# Substitutions in a minibinder against a bacterial DUF86 protein

The starting design is a 77-residue minibinder that lays its fourth helix against the target, a bacterial DUF86 domain-containing protein.

Target: MKDLLCEYYKNLVQSIQWLEKSFQRCQGIAPDSEENIEKLETFAARFSRSVDILINKFLRSLDLAELESVERRLDSVIRAEKRGFVENYEELIELKNLRNELAHEYLEELFLQKIALVEEYSKKLFQIVQRIDWYMKNSNFCE

Starting binder: MSEFLERLRRKLAEGMPNDRELYEALIDYLERKGADDKESVIEAAKKYYREQLERGANPVKAFALWLVAVYLAMKGV

Backbone model:
């Protein structure tokens, strides 16, 4: 269990580093070229990957490593709030909802409106992973 | 109002139906600046976005409007 947790933690941190690059590269750009459209699509994809690793892999594996119940997904996000990763577990639900919306968007206008949320929610995701980093370093799970 | 701006306004109404005040303000700005074709609209929309941020507008809404408006202008409709 701890080996899998540490793998997911490493994957999460690595995915955040790539997301940060897209966040920076997408500052002040608009879809006025194919290159810029590709940058915006990459940004959304990296956001979605990071949210998936965080919620579906890391938080679940942390619960298992601490011998917590994993029967309900809501319990995992509520526990993240108690651990101090977020101020309100609904922030994690919002991240997951946006990730799910991005997976279903087939119209470019709707996708672009979601990109504006991706930029805002990435800031929250960076703060969450920073708190996770503090937690993991203080817990000695992944020495 | 130019034909290009009328088409853009209709497309914004279709793509952002709940944000009428937002896109109407952009259209008014574009009209005042004389932006009436693809390249002039794209240039003016960028200036509008920056001005809105400087004035403390909601950054998510301002960014969403800018992205959609530029996309629609690039399509030419």
């Amino acid at each position: 269990m701890k080996d899998l947790l540490c793998e997911y933690y490493k994957n999460l941190v690595q995915s955040i580093q790539w997301l940060e690059k897209s966040f920076q590269r997408c500052q002040g750009i608009a879809p006025d070229s194919e290159e810029n459209i590709e940058k915006l699509e990459t940004f959304a994809a990296r956001f979605s990957r990071s949210v998936d690793i965080l919620i579906n892999k890391f938080l679940r594996s942390l619960d298992l490593a601490e011998l917590e119940s994993v029967e309900r997904r809501l319990d995992s996000v509520i526990r993240a709030e108690k651990r101090g990763f977020v101020e309100n577990y609904e922030e994690l639900i919002e991240l997951k909802n946006l990730r799910n919306e991005l997976a279903h968007e087939y119209l470019e206008e709707l996708f672009l409106q979601k990109i504006a949320l991706v930029e805002e929610y990435s800031k929250k995701l960076f703060q969450i992973v920073q708190r996770i980093d503090w937690y993991m370093k203080n817990s000695n799970f992944c020495e | 109002m130019s034909e290009f701006l009328e088409r853009l306004r209709r497309k914004l109404a279709e793509g952002m139906p709940n944000d009428r005040e937002l896109y109407e303000a952009l259209i008014d700005y574009l009209e005042r600046k004389g932006a009436d074709d693809k390249e002039s609209v794209i240039e003016a929309a960028k200036k509008y976005y920056r001005e809105q941020l400087e004035r403390g507008a909601n950054p998510v809404k301002a960014f969403a409007l800018w992205l959609v408006a530029v996309y629609l202008a690039m399509k030419g409709v």

Along that helix, Trp66, Val70 and Met74 meet the target's loop from Gly28 to Asp32, while Val60, Phe63, Ala64, Val68 and Leu72 face its helical stretch from Glu108 to Glu120. Leu67 and Tyr71 touch both.

All structures and binding outcomes here are computed predictions, not laboratory measurements. Each candidate makes substitutions in the current lead, the best binder so far, and is compared with it.

## Alanine 64 to leucine, tyrosine 71 to arginine

Q: Ala64 touches target Gln113. Tyr71 rests against target Pro31, Glu108 and Leu112, hydrogen-bonding to Glu108. How do these substitutions affect the predicted favourability of binding?

A: It goes down sharply, and no reliable bound arrangement emerges. Crowding at 64 or losing the ring at 71 could be responsible. The starting design remains the lead.

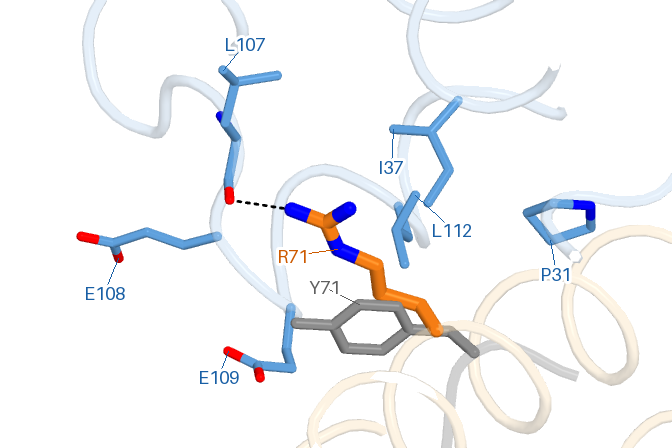
Tyrosine 71 to arginine near target Pro31, Glu108 and Leu112, with the old side chain gray, the new one orange and target residues blue. In every panel, a dashed line is a polar contact in that particular model; the description keeps to bonds found in a majority of the models.

## Glycine 15 to valine

Q: Gly15, in the binder's first helix, hydrogen-bonds through its backbone to target Gln113. Does valine reduce the predicted hold?

A: No, the modelled hold becomes much firmer, and this candidate takes the lead. Val15 sits against target Glu109, which binder Leu72 no longer touches. Valine probably supplies nonpolar surface for the glutamate's carbon stem.

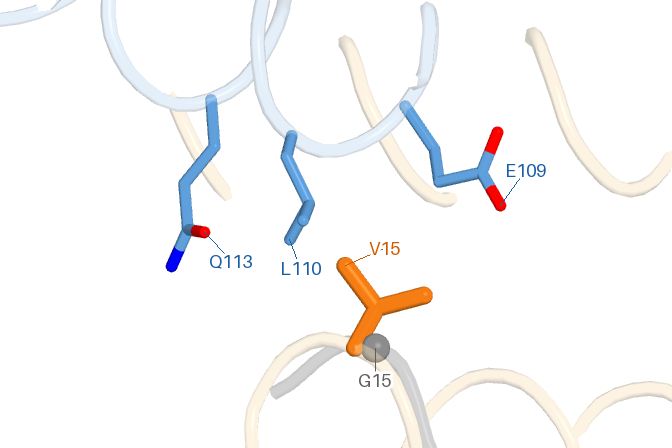
Glycine 15 to valine beside target Glu109, Leu110 and Gln113.

## Methionine 16 to histidine

Q: Met16, in a binder loop, only grazes target Gln113. Would you expect histidine to loosen the hold?

A: Yes, it is predicted to loosen greatly, so Met16 stays. His16 touches and hydrogen-bonds to Gln113, and binder Val68 reaches target Glu109, but binder Leu67 loses target Leu112. The new bond may not repay disturbed hydrophobic packing.

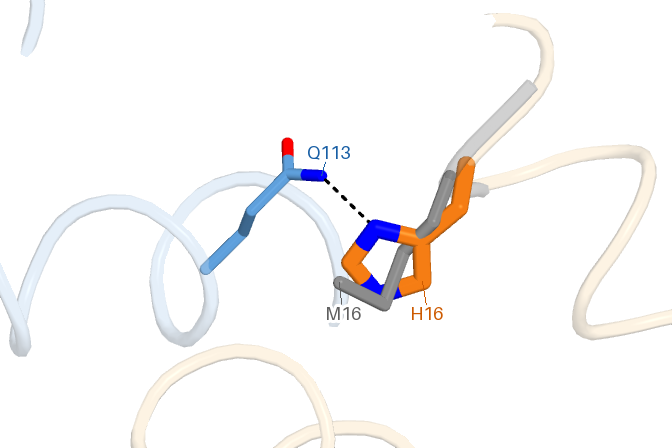
Methionine 16 to histidine beside target Gln113.

## Alanine 64 to isoleucine, valine 70 to isoleucine, methionine 74 to phenylalanine

Q: Ala64 brushes target Gln113 and Ala116, Val70 covers target Ala30, Pro31 and Asp32, and Met74 touches Asp32. Up, down or flat: where does predicted binding go?

A: Far down, and the candidate is dropped. Ile64 presses on both neighbours, Ile70 keeps valine's contacts, Phe74 adds target Ser33 and Ile37, and binder Lys46 forms a salt bridge with Asp32. However, binder Val60 loses target Ala116, Leu117 and Glu120, suggesting that the combined bulk lifts that end of the helix.

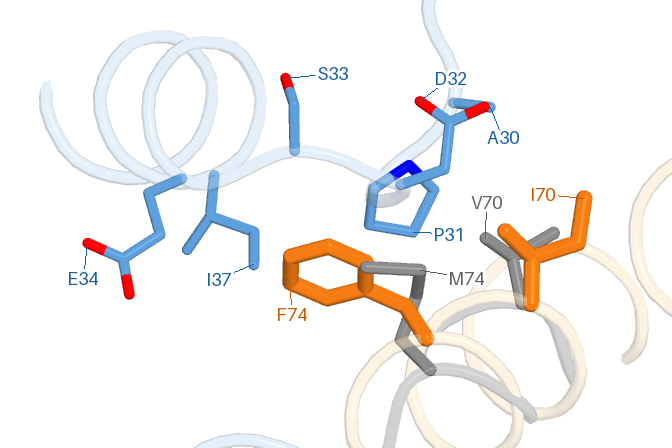
Valine 70 to isoleucine and methionine 74 to phenylalanine near target Ala30 to Glu34 and Ile37.

## Leucine 67 to alanine, lysine 75 to glutamate

Q: Leu67 nestles among target Ala30, Pro31, Leu112 and Ile115, while Lys75 skims target Glu109. True or false: this pair boosts predicted affinity.

A: False; computed affinity falls steeply, and the lead stands. Ala67 reaches only Pro31, Glu75 makes no lasting contact, and binder Phe63 loses target Glu119. An emptied hydrophobic pocket is a likely cause, though the charge reversal near Glu109 may contribute.

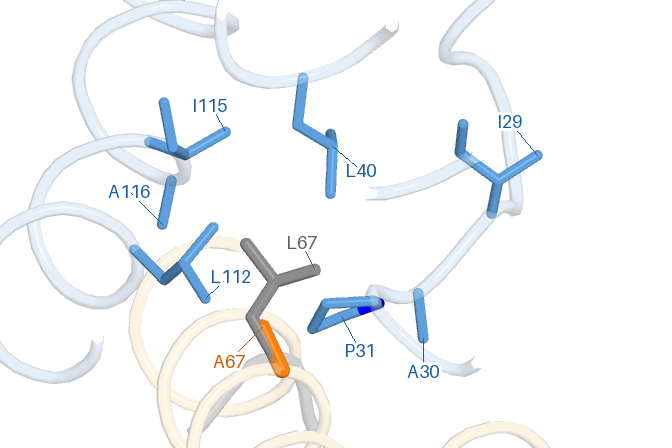
Leucine 67 to alanine among target Ala30, Pro31, Leu112 and Ile115.

## Leucine 67 to lysine, lysine 75 to arginine

Q: Leu67 again starts in its pocket, with Lys75 just reaching target Glu109. How does the predicted favourability of binding respond?

A: It drops heavily, with no dependable complex, so neither substitution is kept. Arginine preserves the charge at 75, which makes burying lysine among nonpolar groups the likelier problem.

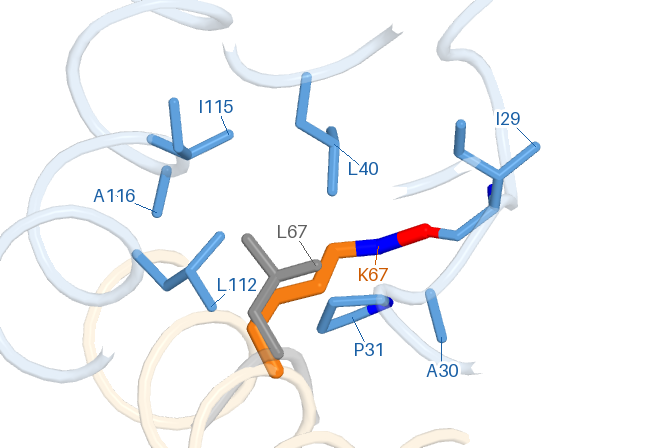
Leucine 67 to lysine among target Ala30, Pro31, Leu112 and Ile115.

## Glutamate 31 to alanine, lysine 38 to glycine, valine 70 to threonine

Q: Binder Glu31 and Lys38 have no persistent target contact, and Val70 lies on target Ala30, Pro31 and Asp32. Do these substitutions reduce the predicted hold?

A: No, the modelled hold becomes firmer, and all three enter the lead. Ala31 and Gly38 stay clear of the target, and Thr70 keeps valine's contacts. Binder Ile42 gains Asp32, while Leu67 gains target Leu40 and Ala116. Threonine's valine-like shape and hydroxyl may suit this partly polar loop, but its contribution is not isolated.

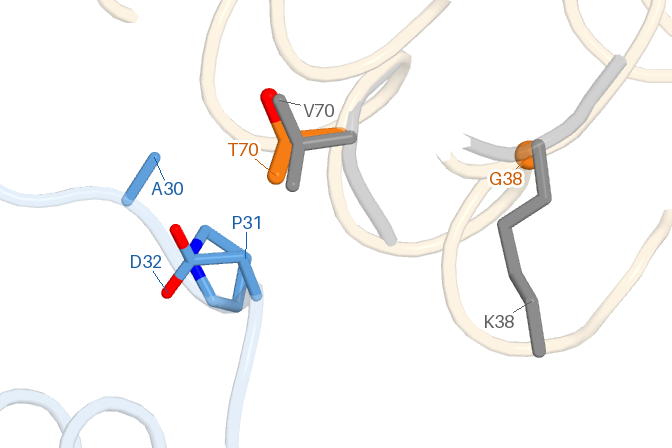
Valine 70 to threonine and lysine 38 to glycine, shown with target Ala30, Pro31 and Asp32.

## Aspartate 19 to lysine

Q: Asp19, in a binder loop, has only glancing contact with target Gln113. Would you expect lysine to loosen the hold?

A: Yes, the predicted hold loosens, and Asp19 stays. Lys19 finds no stable partner. Binder Met16 settles against Gln113, while Leu67 loses target Leu112 and Ala116, so the effect may be an indirect shift in seating.

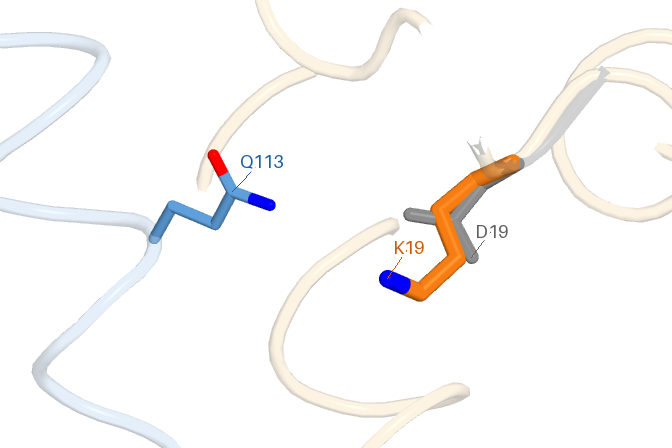
Aspartate 19 to lysine near target Gln113.

## Valine 60 to isoleucine, tyrosine 71 to phenylalanine

Q: Val60 meets target Ala116 and Glu120. Tyr71 now touches target Pro31, Ile37, Glu108, Glu109 and Leu112. Is predicted binding up, down or flat?

A: Down, so the lead is unchanged. Both replacements keep the same neighbours, but binder Leu67 loses target Leu112 and Ala116. Extra bulk at 60, or a missing hydroxyl beside the glutamates, might alter the fit.

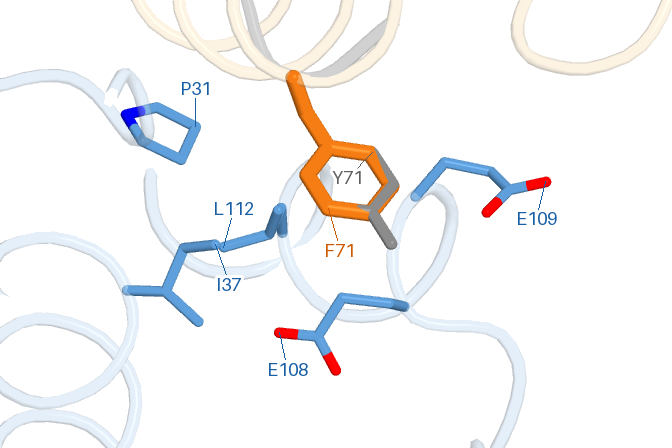
Tyrosine 71 to phenylalanine among target Pro31, Ile37, Glu108, Glu109 and Leu112.

## Leucine 67 to glycine, tyrosine 71 to alanine

Q: Leu67 contacts target Pro31, Leu40, Leu112, Ile115 and Ala116, and Tyr71 spans Pro31, Ile37 and the helix around Glu108. True or false: this pair raises predicted affinity.

A: False; modelled affinity plunges, no credible placement is found, and the candidate is discarded. Removing both large side chains probably hollows out the centre of the interface.

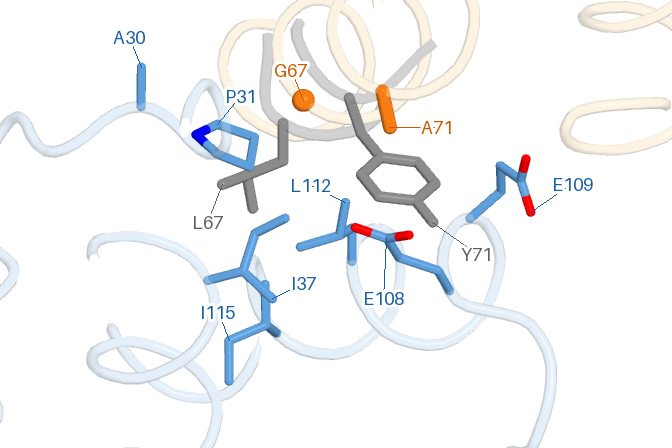
Leucine 67 to glycine and tyrosine 71 to alanine near target Pro31, Ile37, Leu112 and Ile115.

## Valine 68 to methionine

Q: Val68 leans on target Gln113. What does methionine do to the predicted favourability of binding?

A: It goes down greatly, and Val68 stays. Met68 adds target Glu109, but binder Val15 loses that contact. Binder Leu67 trades target Leu40 and Leu112 for Ala30. The longer side chain seems to displace useful packing.

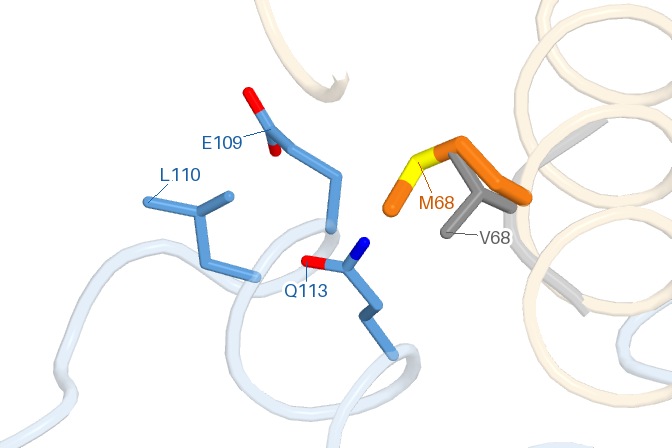
Valine 68 to methionine beside target Glu109, Leu110 and Gln113.

## Valine 60 to glutamate, leucine 67 to isoleucine

Q: Val60 rests on target Ala116 and Glu120, and Leu67 fills the pocket lined by target Leu40, Leu112 and Ile115. Does this pair reduce the predicted hold?

A: Yes, the computed hold is greatly reduced, and the lead stands. Glu60 exchanges Glu120 for target Leu117, perhaps through charge repulsion. Ile67 reaches only target Ala30, Pro31 and Leu112, suggesting that branching near the backbone limits its depth.

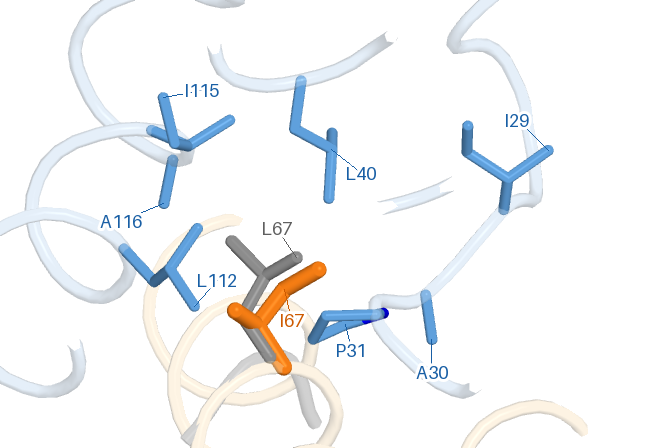
Leucine 67 to isoleucine among target Pro31, Leu40, Leu112 and Ile115.

## Valine 60 to glutamate, threonine 70 to isoleucine

Q: Val60 sits by target Ala116 and Glu120, and Thr70 covers target Ala30, Pro31 and Asp32. Would you expect this pair to loosen the hold?

A: Yes, the predicted hold loosens severely, without a trustworthy bound structure, so neither is kept. Repulsion at 60 and crowding at 70 are both plausible.

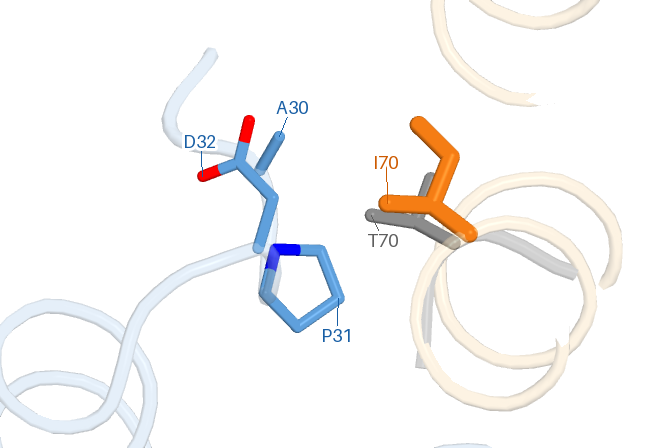
Threonine 70 to isoleucine beside target Ala30, Pro31 and Asp32.

## Threonine 70 to glycine

Q: Thr70 lies against target Ala30, Pro31 and Asp32. With glycine there, is predicted binding up, down or flat?

A: Far down, and Thr70 stays. Gly70 scarcely reaches Pro31. Binder Trp66 slides from target Gly28 and Ile29 toward Pro31, Met74 gains target Ser33, and Leu67 loses target Leu40. A compact side chain apparently keeps the loop aligned, and glycine may also destabilise the binder's helix.

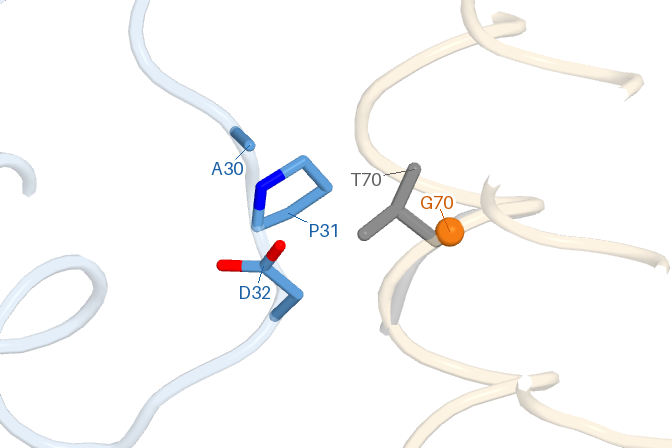
Threonine 70 to glycine beside target Ala30, Pro31 and Asp32.

## Phenylalanine 63 to arginine, methionine 74 to phenylalanine

Q: Phe63 lies on target Ala116 and Glu119, and Met74 touches target Asp32. True or false: this pair boosts predicted affinity.

A: True, computed affinity rises, and both join the lead. Arg63 keeps those neighbours, forms a salt bridge with Glu119 and hydrogen-bonds to the backbone of target Cys26 and Ile29. Phe74 extends to target Ser33 and Ile37. Either may help, and Phe74's earlier setback may have come from the accompanying isoleucines.

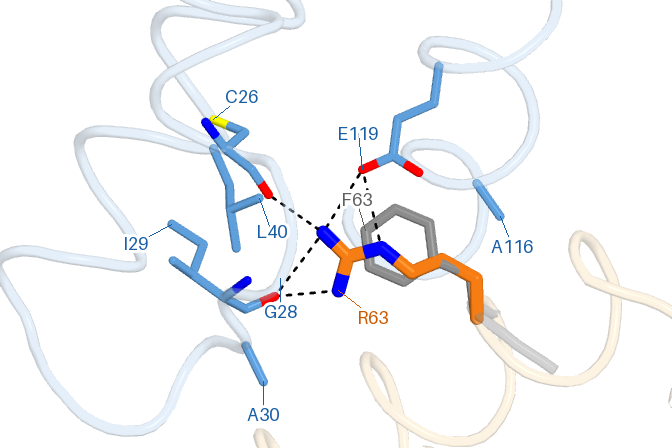
Phenylalanine 63 to arginine among target Cys26, Ile29, Ala116 and Glu119.

## Threonine 70 to arginine, phenylalanine 74 to arginine

Q: Thr70 covers target Ala30 to Asp32, and Phe74 touches target Asp32, Ser33 and Ile37. How is the predicted favourability of binding affected?

A: It falls sharply, with no convincing docked arrangement, and the lead stands. Despite the nearby acidic Asp32, two long, charged side chains probably fit poorly against this loop.

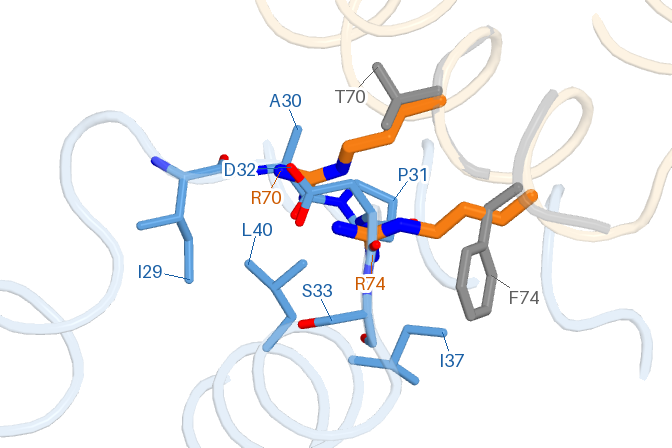
Threonine 70 and phenylalanine 74 to arginine, laid onto the earlier design's pose near target Pro31, Asp32, Ser33 and Ile37.

## Alanine 64 to glycine, phenylalanine 74 to tyrosine

Q: Ala64 lightly touches target Gln113 and Ala116, while Phe74 meets target Asp32, Ser33 and Ile37. Does this pair reduce the predicted hold?

A: No, the modelled hold is about the same, and the lead is retained. Gly64 still grazes its neighbours. Tyr74 keeps the ring's contacts and hydrogen-bonds to the backbone of target Glu34. Both may be tolerated, or their effects may cancel.

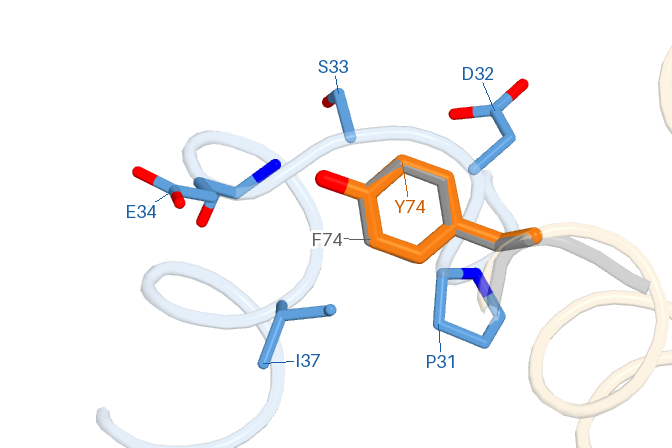
Phenylalanine 74 to tyrosine beside target Asp32, Ser33, Glu34 and Ile37.

## Alanine 64 to serine

Q: Ala64 just brushes target Gln113 and Ala116. Would you expect serine to loosen the hold?

A: No, the predicted hold is essentially unchanged, and Ala64 stays. Ser64 hydrogen-bonds to Gln113's backbone, while binder Leu67 loses target Leu112 and Ala116. Small size seems to matter more here than polarity.

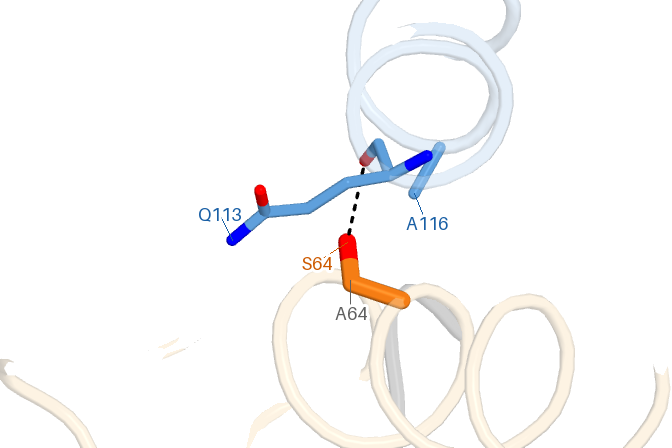
Alanine 64 to serine beside target Gln113 and Ala116.

## What the predictions favour

The best design carries Val15, Ala31, Gly38, Arg63, Thr70 and Phe74. It has a confidently modelled interface and is predicted to bind far better than the start.

Final binder: MSEFLERLRRKLAEVMPNDRELYEALIDYLARKGADDGESVIEAAKKYYREQLERGANPVKARALWLVATYLAFKGV

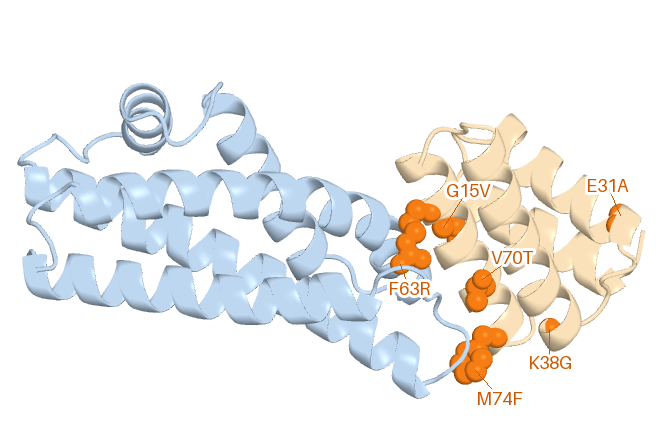
The final complex, with the target pale blue, the binder pale orange and side chains that differ from the start as orange spheres.

The predictions favour a hydrophobic centre, with binder Leu67 reaching target Leu40, Leu112 and Ile115, and Tyr71 lying between target Pro31 and Glu108. Along the target's loop, they favour compact threonine at binder position 70 and an aromatic ring at 74, alongside Trp66, which was never varied. Arginine suits binder position 63, where it links target Glu119 to backbone groups across the site. Against the target's helix, valines fit binder positions 15, 60 and 68, with a small residue at 64.

The predictions discourage glycine at 70, methionine at 68, histidine at 16 and lysine at 19. Evidence from combined substitutions also argues against shrinking or charging 67 and 71, acid at 60, and extra bulk at 64 or 70. A new hydrogen bond or contact offers little predicted benefit when the surrounding packing slips.